Changing an antibody Fv against a SnoaL-like domain protein, one mutant at a time

The target is a SnoaL-like domain-containing protein from an unclassified Pseudonocardia.

Target sequence: MSTSEAAVDVAHRYLTLCSDGHTDEAAALLAPGASIVFPGGVAYSGPADQVEHGRMLYHRVDKDIERVDVYRSADDARWCVIINGTLNGGSAFAGVRFIDRFGVRDGLIDEHHVWNDLAAVGVVASFTVGRQ

Starting antibody, VH and VL: VH: EVKLHQSGAELVNPGASVKISCKAPGYLSNYPPIEWVKQRPGHGLEWIGEITRANGKTNYNEKFKDKATFTADTSSNTAYMQLSSLTSDDSAVYYCAKGGFEYWGQGTTVTVSS VL: DIELTQSPSSMYASLGERVTITCKASQDIRRWLNWFQQKPGKSPKTLIYHASSLDDGVPSRFSGSGSGQDYSLIISSLEFEDMGIYYCLQDFTHPNTFGGGTKLELK

Every structure and effect described here is computed with a structural model, not measured: likely, but unverified. Whether any of these designs really binds is unknown. Residues are numbered sequentially along each chain shown, not by an antibody scheme.

The first mutant carries three replacements in the starting design, which serves as the baseline: VH G99S, VL W32F and VL N96L. In the baseline, VH Gly99 only grazes target His59, VL Trp32 packs against target Asp62, Asn88, Gly89 and Gly90, and VL Asn96 hydrogen-bonds to target Ser91. Predicted affinity falls, and the baseline stays. Phe32 keeps its predecessor's packing, but Ser99 finds no lasting partner and Leu96 merely brushes Ser91. A likely contributor is Leu96, whose greasy side chain cannot replace the hydrogen bond of Asn.

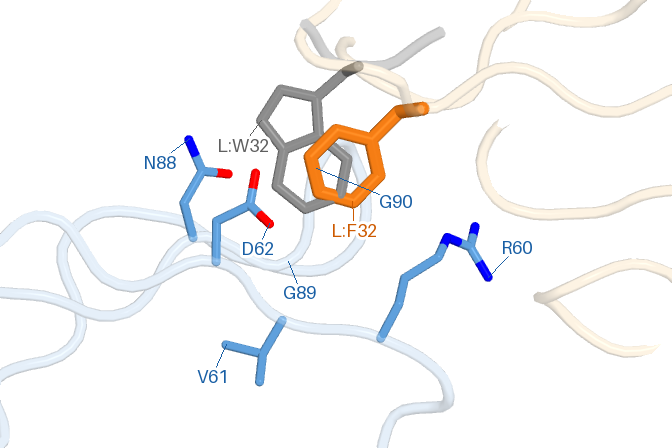
Close-up of VL W32F, with the old side chain in gray, the new one in orange and target residues including Asp62, Asn88, Gly89 and Gly90 in blue. In every panel, a dashed line is a polar contact in that particular model; only those that persist from model to model count as bonds in the text.

The next mutant combines VH Y31E, VL D91P and VL T93K. VH Tyr31 lies over target Gly122, Val123, Val124 and Ala125. VL Asp91 holds target Ser91 through hydrogen bonds from its backbone, while VL Thr93 has only slight contact with that serine. The combination is predicted to be severely harmful, so the baseline is kept. The model finds no placement it trusts, leaving no new contacts to read. One plausible factor is the charge of Glu31 against a largely nonpolar stretch of the target.

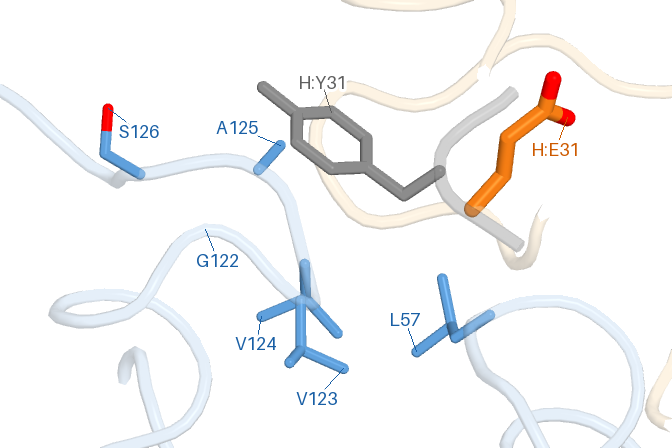
Close-up of VH Y31E, laid onto the earlier design's pose, with target Gly122, Val123, Val124 and Ala125.

Another mutant brings together VH G100I, VH Y103D and VL D91E. The backbone of VH Gly100 hydrogen-bonds to target His59 and Arg60; VH Tyr103 hydrogen-bonds to target Arg55 and packs on Met56; VL Asp91 grips Ser91 as before. The result is a predicted loss, and the baseline does not change. The antibody shifts on the target. Ile100 packs on His59, Asp103 has no steady contact, and Glu91 keeps the bonds to Ser91. Asp103 lacks the aromatic ring that covered Met56, which may be part of the cost.

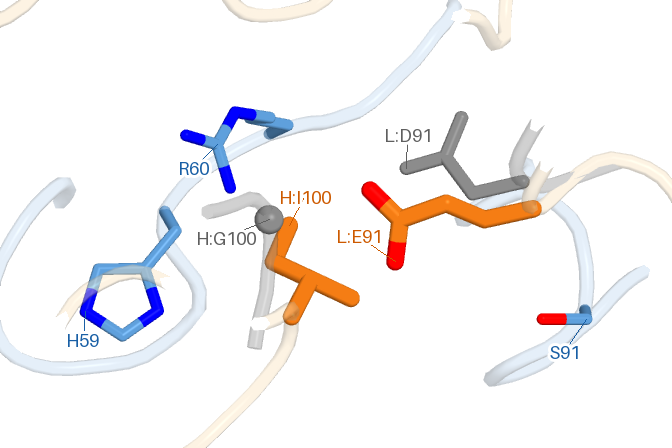
Close-up of VL D91E and VH G100I, with target His59, Arg60 and Ser91.

VH G99V, VL W32F and VL T93E come next, at three positions already described: a glycine grazing His59, a tryptophan packed around Asp62 and Gly89, and a threonine at the edge of Ser91. Taken together, they are predicted to be harmless but bring no gain, so none is carried forward. Phe32 again preserves the packing, and Val99 and Glu93 touch the target only lightly. VH Glu102 adds a salt bridge with target Arg55, while VL Asp55 loses one with Arg60. These opposing changes in charge pairing may roughly cancel.

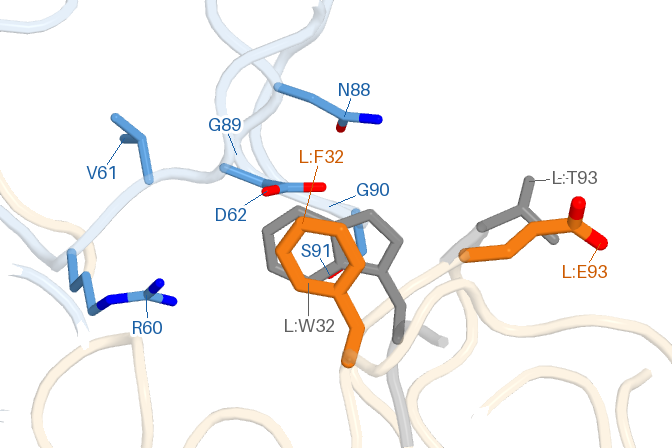
Close-up of VL W32F and VL T93E, with target Asp62, Asn88, Gly89, Gly90 and Ser91.

A single replacement follows: VL F92R. Phe92 meets target Ser91 through a hydrogen bond between the two backbones. Predicted affinity is essentially unchanged, and the baseline remains in place. Arg92 makes the same backbone bond, which probably explains why so different a side chain matters little here.

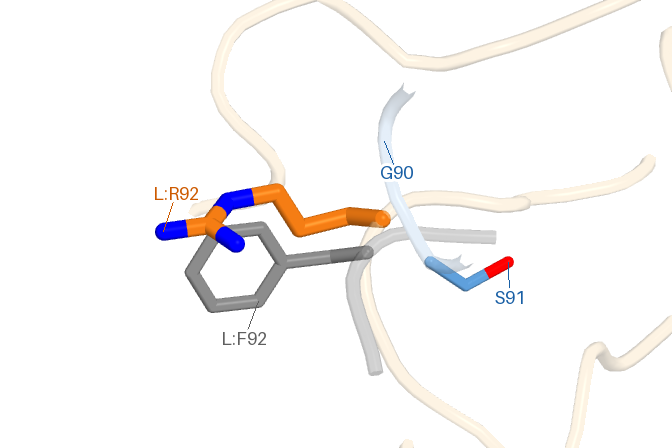
Close-up of VL F92R, with target Gly90 and Ser91.

The following mutant has VL W32S, VL Y49S and VL D91Y. Trp32 and Asp91 have the roles given above; Tyr49 hydrogen-bonds to the backbone of target Ser19 and packs on Arg60. A large predicted loss results, and the baseline stands. The modelled placement is too uncertain to interpret contact by contact. Two aromatic side chains have given way to small serines, so lost packing surface is a reasonable suspect.

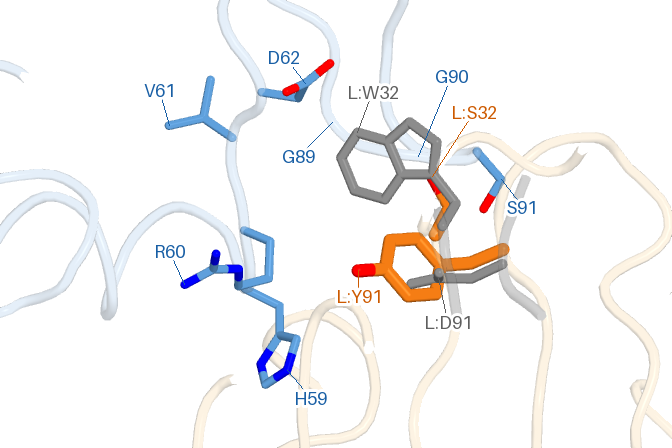
Close-up of VL W32S and VL D91Y, with target His59, Asp62, Gly89, Gly90 and Ser91.

The same three positions change again, now as VL W32H, VL Y49D and VL D91H, replacing the same packing and hydrogen bonds. This mutant, too, is predicted to be strongly harmful and is set aside. Its position on the target is again unreliable. Asp49 has no aromatic surface to lay on Arg60, which may contribute, though the three effects cannot be separated.

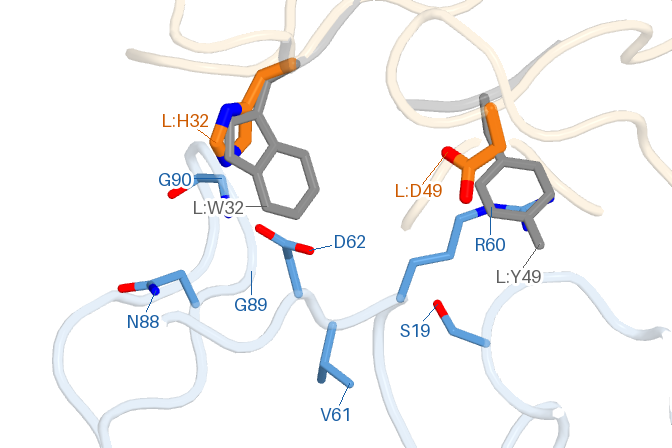
Close-up of VL W32H and VL Y49D, laid onto the earlier design's pose, with target Ser19, Arg60, Asp62 and Gly89.

VL Y49W tests that framework position alone, where Tyr49 bonds to the Ser19 backbone and packs on Arg60. The replacement is predicted to be neutral, so the baseline keeps its tyrosine. Trp49 gives up the bond to Ser19 but packs on Arg60 and also Val61. Its broad aromatic surface probably makes up for the missing hydrogen bond.

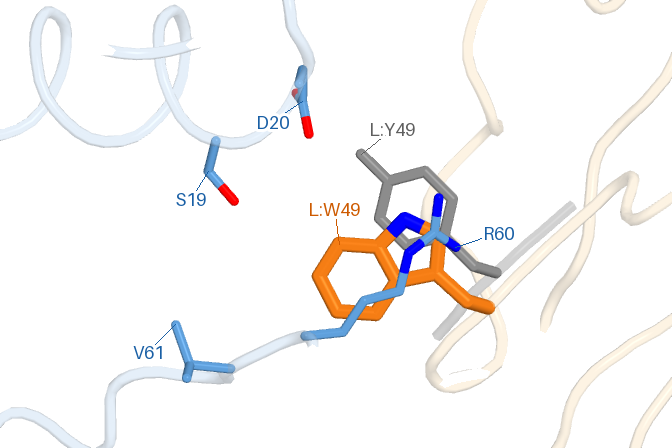
Close-up of VL Y49W, with target Ser19, Asp20, Arg60 and Val61.

Next are VH S29N, VL T93I and VL N96Q. VH Ser29 pairs backbone to backbone with target Met56 and packs on Leu57; VL Thr93 and Asn96 both face Ser91. Predicted affinity drops, and the baseline is retained. Asn29 now reaches the Met56 backbone with its side chain, Ile93 still has only slight contact, and Gln96 keeps its hydrogen bond. The antibody shifts, however, and VH Val2, Tyr27 and Leu28 all come off Met56. The bulkier Asn29 may disturb this close contact.

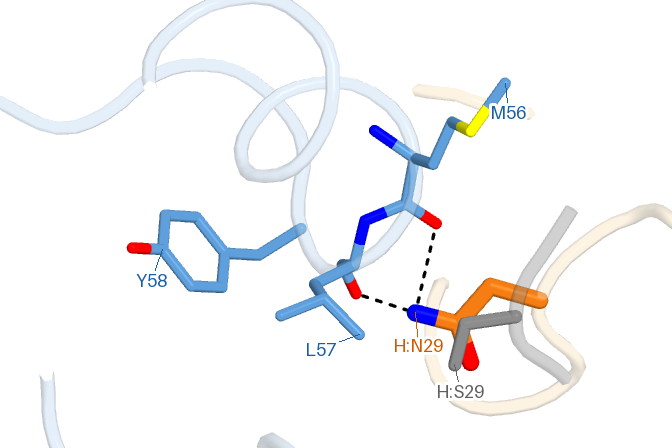
Close-up of VH S29N, with target Met56, Leu57 and Tyr58.

A further mutant joins VH S29L, VH K98A and VL L54N. Ser29 is as just described, VH Lys98 hydrogen-bonds to the backbones of target Arg55 and Tyr58, and VL Leu54 lightly touches Asp20. The combination is predicted to be harmful, and the baseline is unchanged. None of the three new residues makes a steady contact. Alanine cannot form the side-chain hydrogen bonds of Lys98, a likely share of the loss.

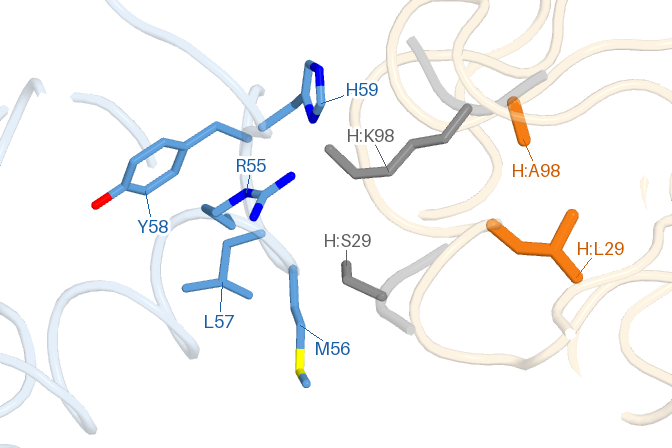
Close-up of VH K98A and VH S29L, with target Arg55, Met56, Leu57 and Tyr58.

VH S29N returns with VL H94G and VL N96L. Ser29 pairs with Met56, while VL His94 packs on Ser91 and Asn96 hydrogen-bonds to it. Here the predicted loss is large, and the baseline survives. No dependable placement emerges. Gly94 and Leu96 together remove a packing side chain and a hydrogen-bonding one from around Ser91, which may weaken that anchor.

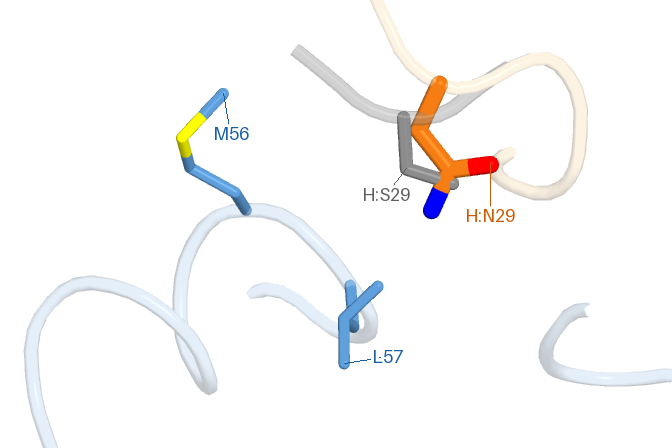
Close-up of VH S29N, with target Met56 and Leu57.

Now VH L28I, VH Y31A and VL D55E are combined. VH Leu28 packs on Met56, Tyr31 covers the Gly122 to Ala125 stretch, and VL Asp55 forms salt bridges with Arg55 and Arg60. A predicted loss follows, with no change to the baseline. Ile28 has no steady contact, Ala31 reaches only Val124, and Glu55 hydrogen-bonds to His59 instead of pairing with the arginines. Alanine is simply too small to cover what Tyr31 covered, a probable part of the loss.

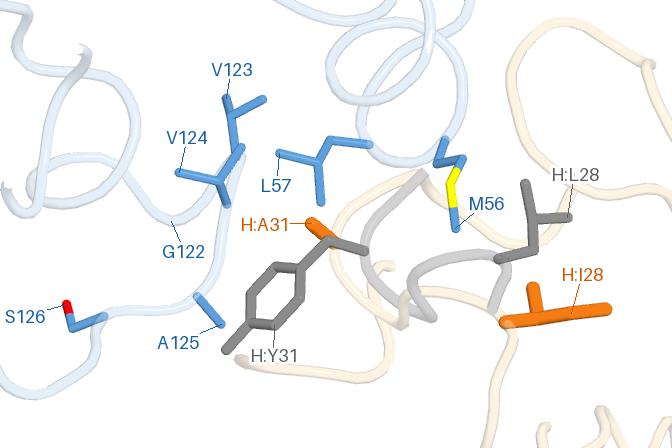
Close-up of VH Y31A and VH L28I, with target Met56, Leu57, Val123, Val124 and Ala125.

VH Y31L isolates the position over Gly122, Val123, Val124 and Ala125. On its own it is predicted to be harmful, so Tyr31 remains in the baseline. Leu31 still packs on Val123, Val124 and Ala125 but not on Gly122, and VH Val2, Tyr27 and Leu28 lose Met56. Greasiness alone seems insufficient here; the larger aromatic ring probably fits better.

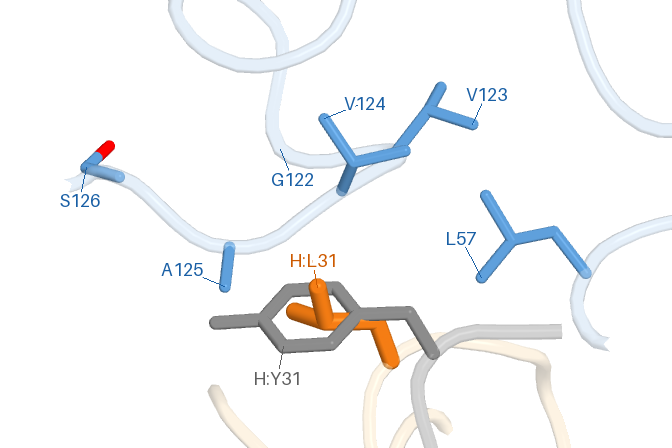
Close-up of VH Y31L, with target Gly122, Val123, Val124 and Ala125.

VH G99S is now made alone, where Gly99 barely meets His59. The replacement is predicted to be helpful, and Ser99 enters the baseline. Ser99 hydrogen-bonds to His59, as does VL Asp91. The polar side chain that glycine lacks is the likely reason. The loss seen when G99S accompanied W32F and N96L therefore probably came from those partners or from the combination.

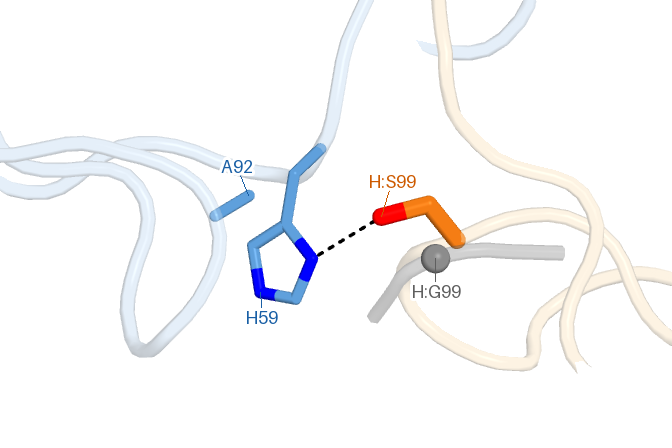
Close-up of VH G99S, with target His59 and Ala92.

From this new baseline, VH S99P replaces the serine that bonds to His59. Predicted affinity declines, and Ser99 is kept. Pro99 only skims His59, and the packing of VH Val2, Tyr27 and Leu28 on Met56 disappears. Proline's side chain cannot hydrogen-bond, which fits the loss.

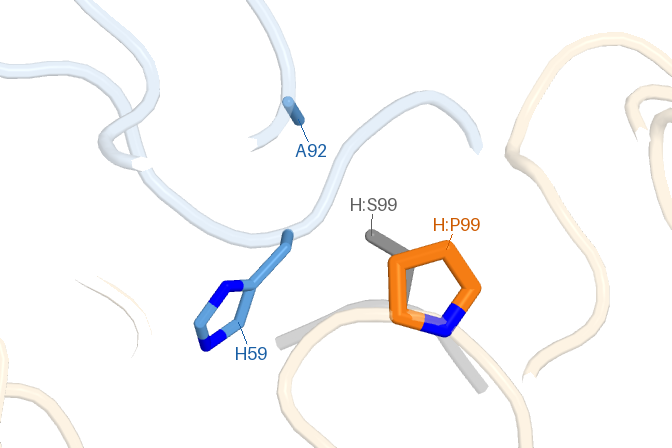
Close-up of VH S99P, with target His59 and Ala92.

The next mutant contains VH L28R, VH E102R and VL F92Y. Leu28 packs on Met56, VH Glu102 forms a salt bridge with Arg60, and Phe92 uses its backbone to reach Ser91. Together they give a predicted loss, and the baseline holds. Arg28 makes only light contact with Leu57 and Phe127, while Tyr92 keeps the backbone bond. Arg102 pairs with target Glu52 but sits close to Arg55, and this like-charge crowding may be costly.

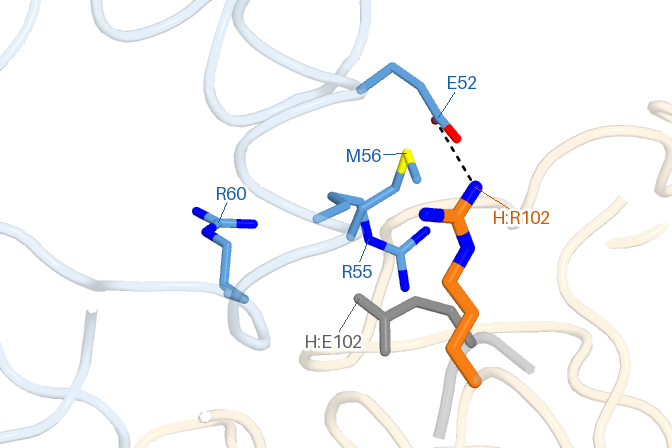
Close-up of VH E102R, with target Glu52, Arg55, Met56 and Arg60.

VH Y27A, VL Y49F and VL T93P are then made together. Tyr27 packs on Met56, Tyr49 packs on Arg60 and bonds to the Ser19 backbone, and Thr93 sits lightly beside Ser91. The outcome is a predicted gain, and all three replacements join Ser99 in the baseline. Ala27 and Pro93 have only slight contact, and Phe49 keeps the packing on Arg60 without the bond to Ser19. VL Asp91 and Phe92 gain hydrogen bonds to Ser91. The contacts do not show which replacement deserves the credit.

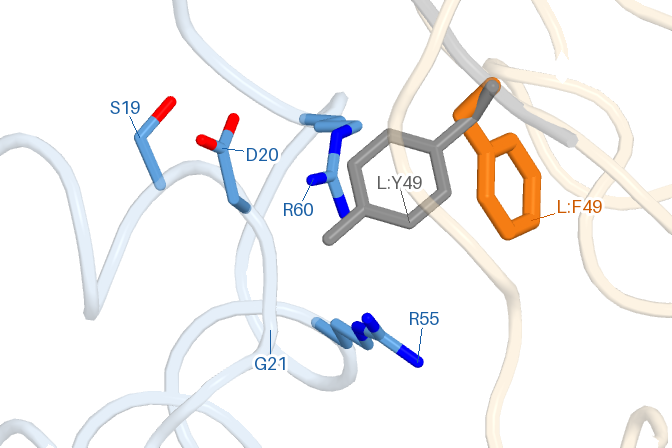
Close-up of VL Y49F, with target Ser19, Asp20, Arg55 and Arg60.

This last mutant is the overall best, and its predicted improvement over the starting design is large. It carries VH Y27A, VH G99S, VL Y49F and VL T93P.

Best design, VH and VL: VH: EVKLHQSGAELVNPGASVKISCKAPGALSNYPPIEWVKQRPGHGLEWIGEITRANGKTNYNEKFKDKATFTADTSSNTAYMQLSSLTSDDSAVYYCAKSGFEYWGQGTTVTVSS VL: DIELTQSPSSMYASLGERVTITCKASQDIRRWLNWFQQKPGKSPKTLIFHASSLDDGVPSRFSGSGSGQDYSLIISSLEFEDMGIYYCLQDFPHPNTFGGGTKLELK

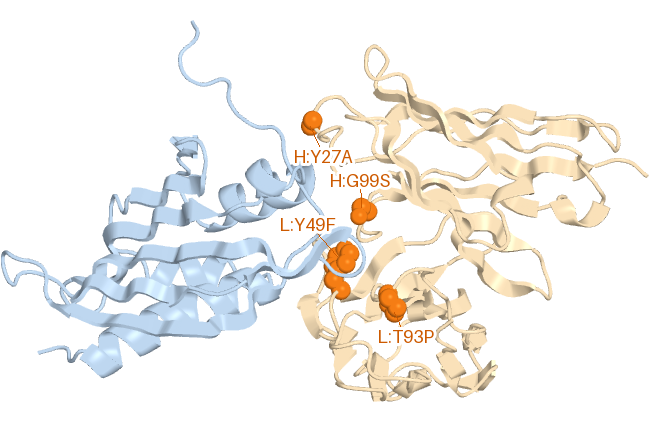
The whole final complex, with the target in pale blue, the binder in pale orange and the side chains that differ from the start as orange spheres.

What does this target want from a binder? The predictions favor a broad aromatic residue at VH 31, over Gly122 to Ala125: leucine alone is worse, and alanine and glutamate appear only in losing combinations. At VH 99 they favor a small polar residue: serine helps alone, and proline undoes the benefit. The final model no longer lists the Ser99 bond to His59, though Asp91 still makes one, so that explanation stays tentative.

At VL 49, an aromatic side chain that can lie on Arg60 looks sufficient. Tryptophan is neutral and phenylalanine belongs to the best design, whereas serine and aspartate occur only in severe combined losses. VL 32 also appears to want an aromatic ring, though phenylalanine's record is mixed and never isolated.

Around Ser91, keeping VL Asp91 and Asn96 is the cautious choice, since every mutant changing either is worse, always in company. VL 92 works mainly through its backbone and tolerates arginine. VL 93 touches little, and its results depend on its partners.

Near Met56, it seems wise to keep VH Ser29 and Leu28, although neither was tested alone; Ala27 is acceptable in the best design. Close to Arg55 and Arg60, acidic residues such as VL Asp55 suit the charge, and added positive charge is best avoided. VH Lys98 and Tyr103 also merit keeping, with the same doubt about combined changes.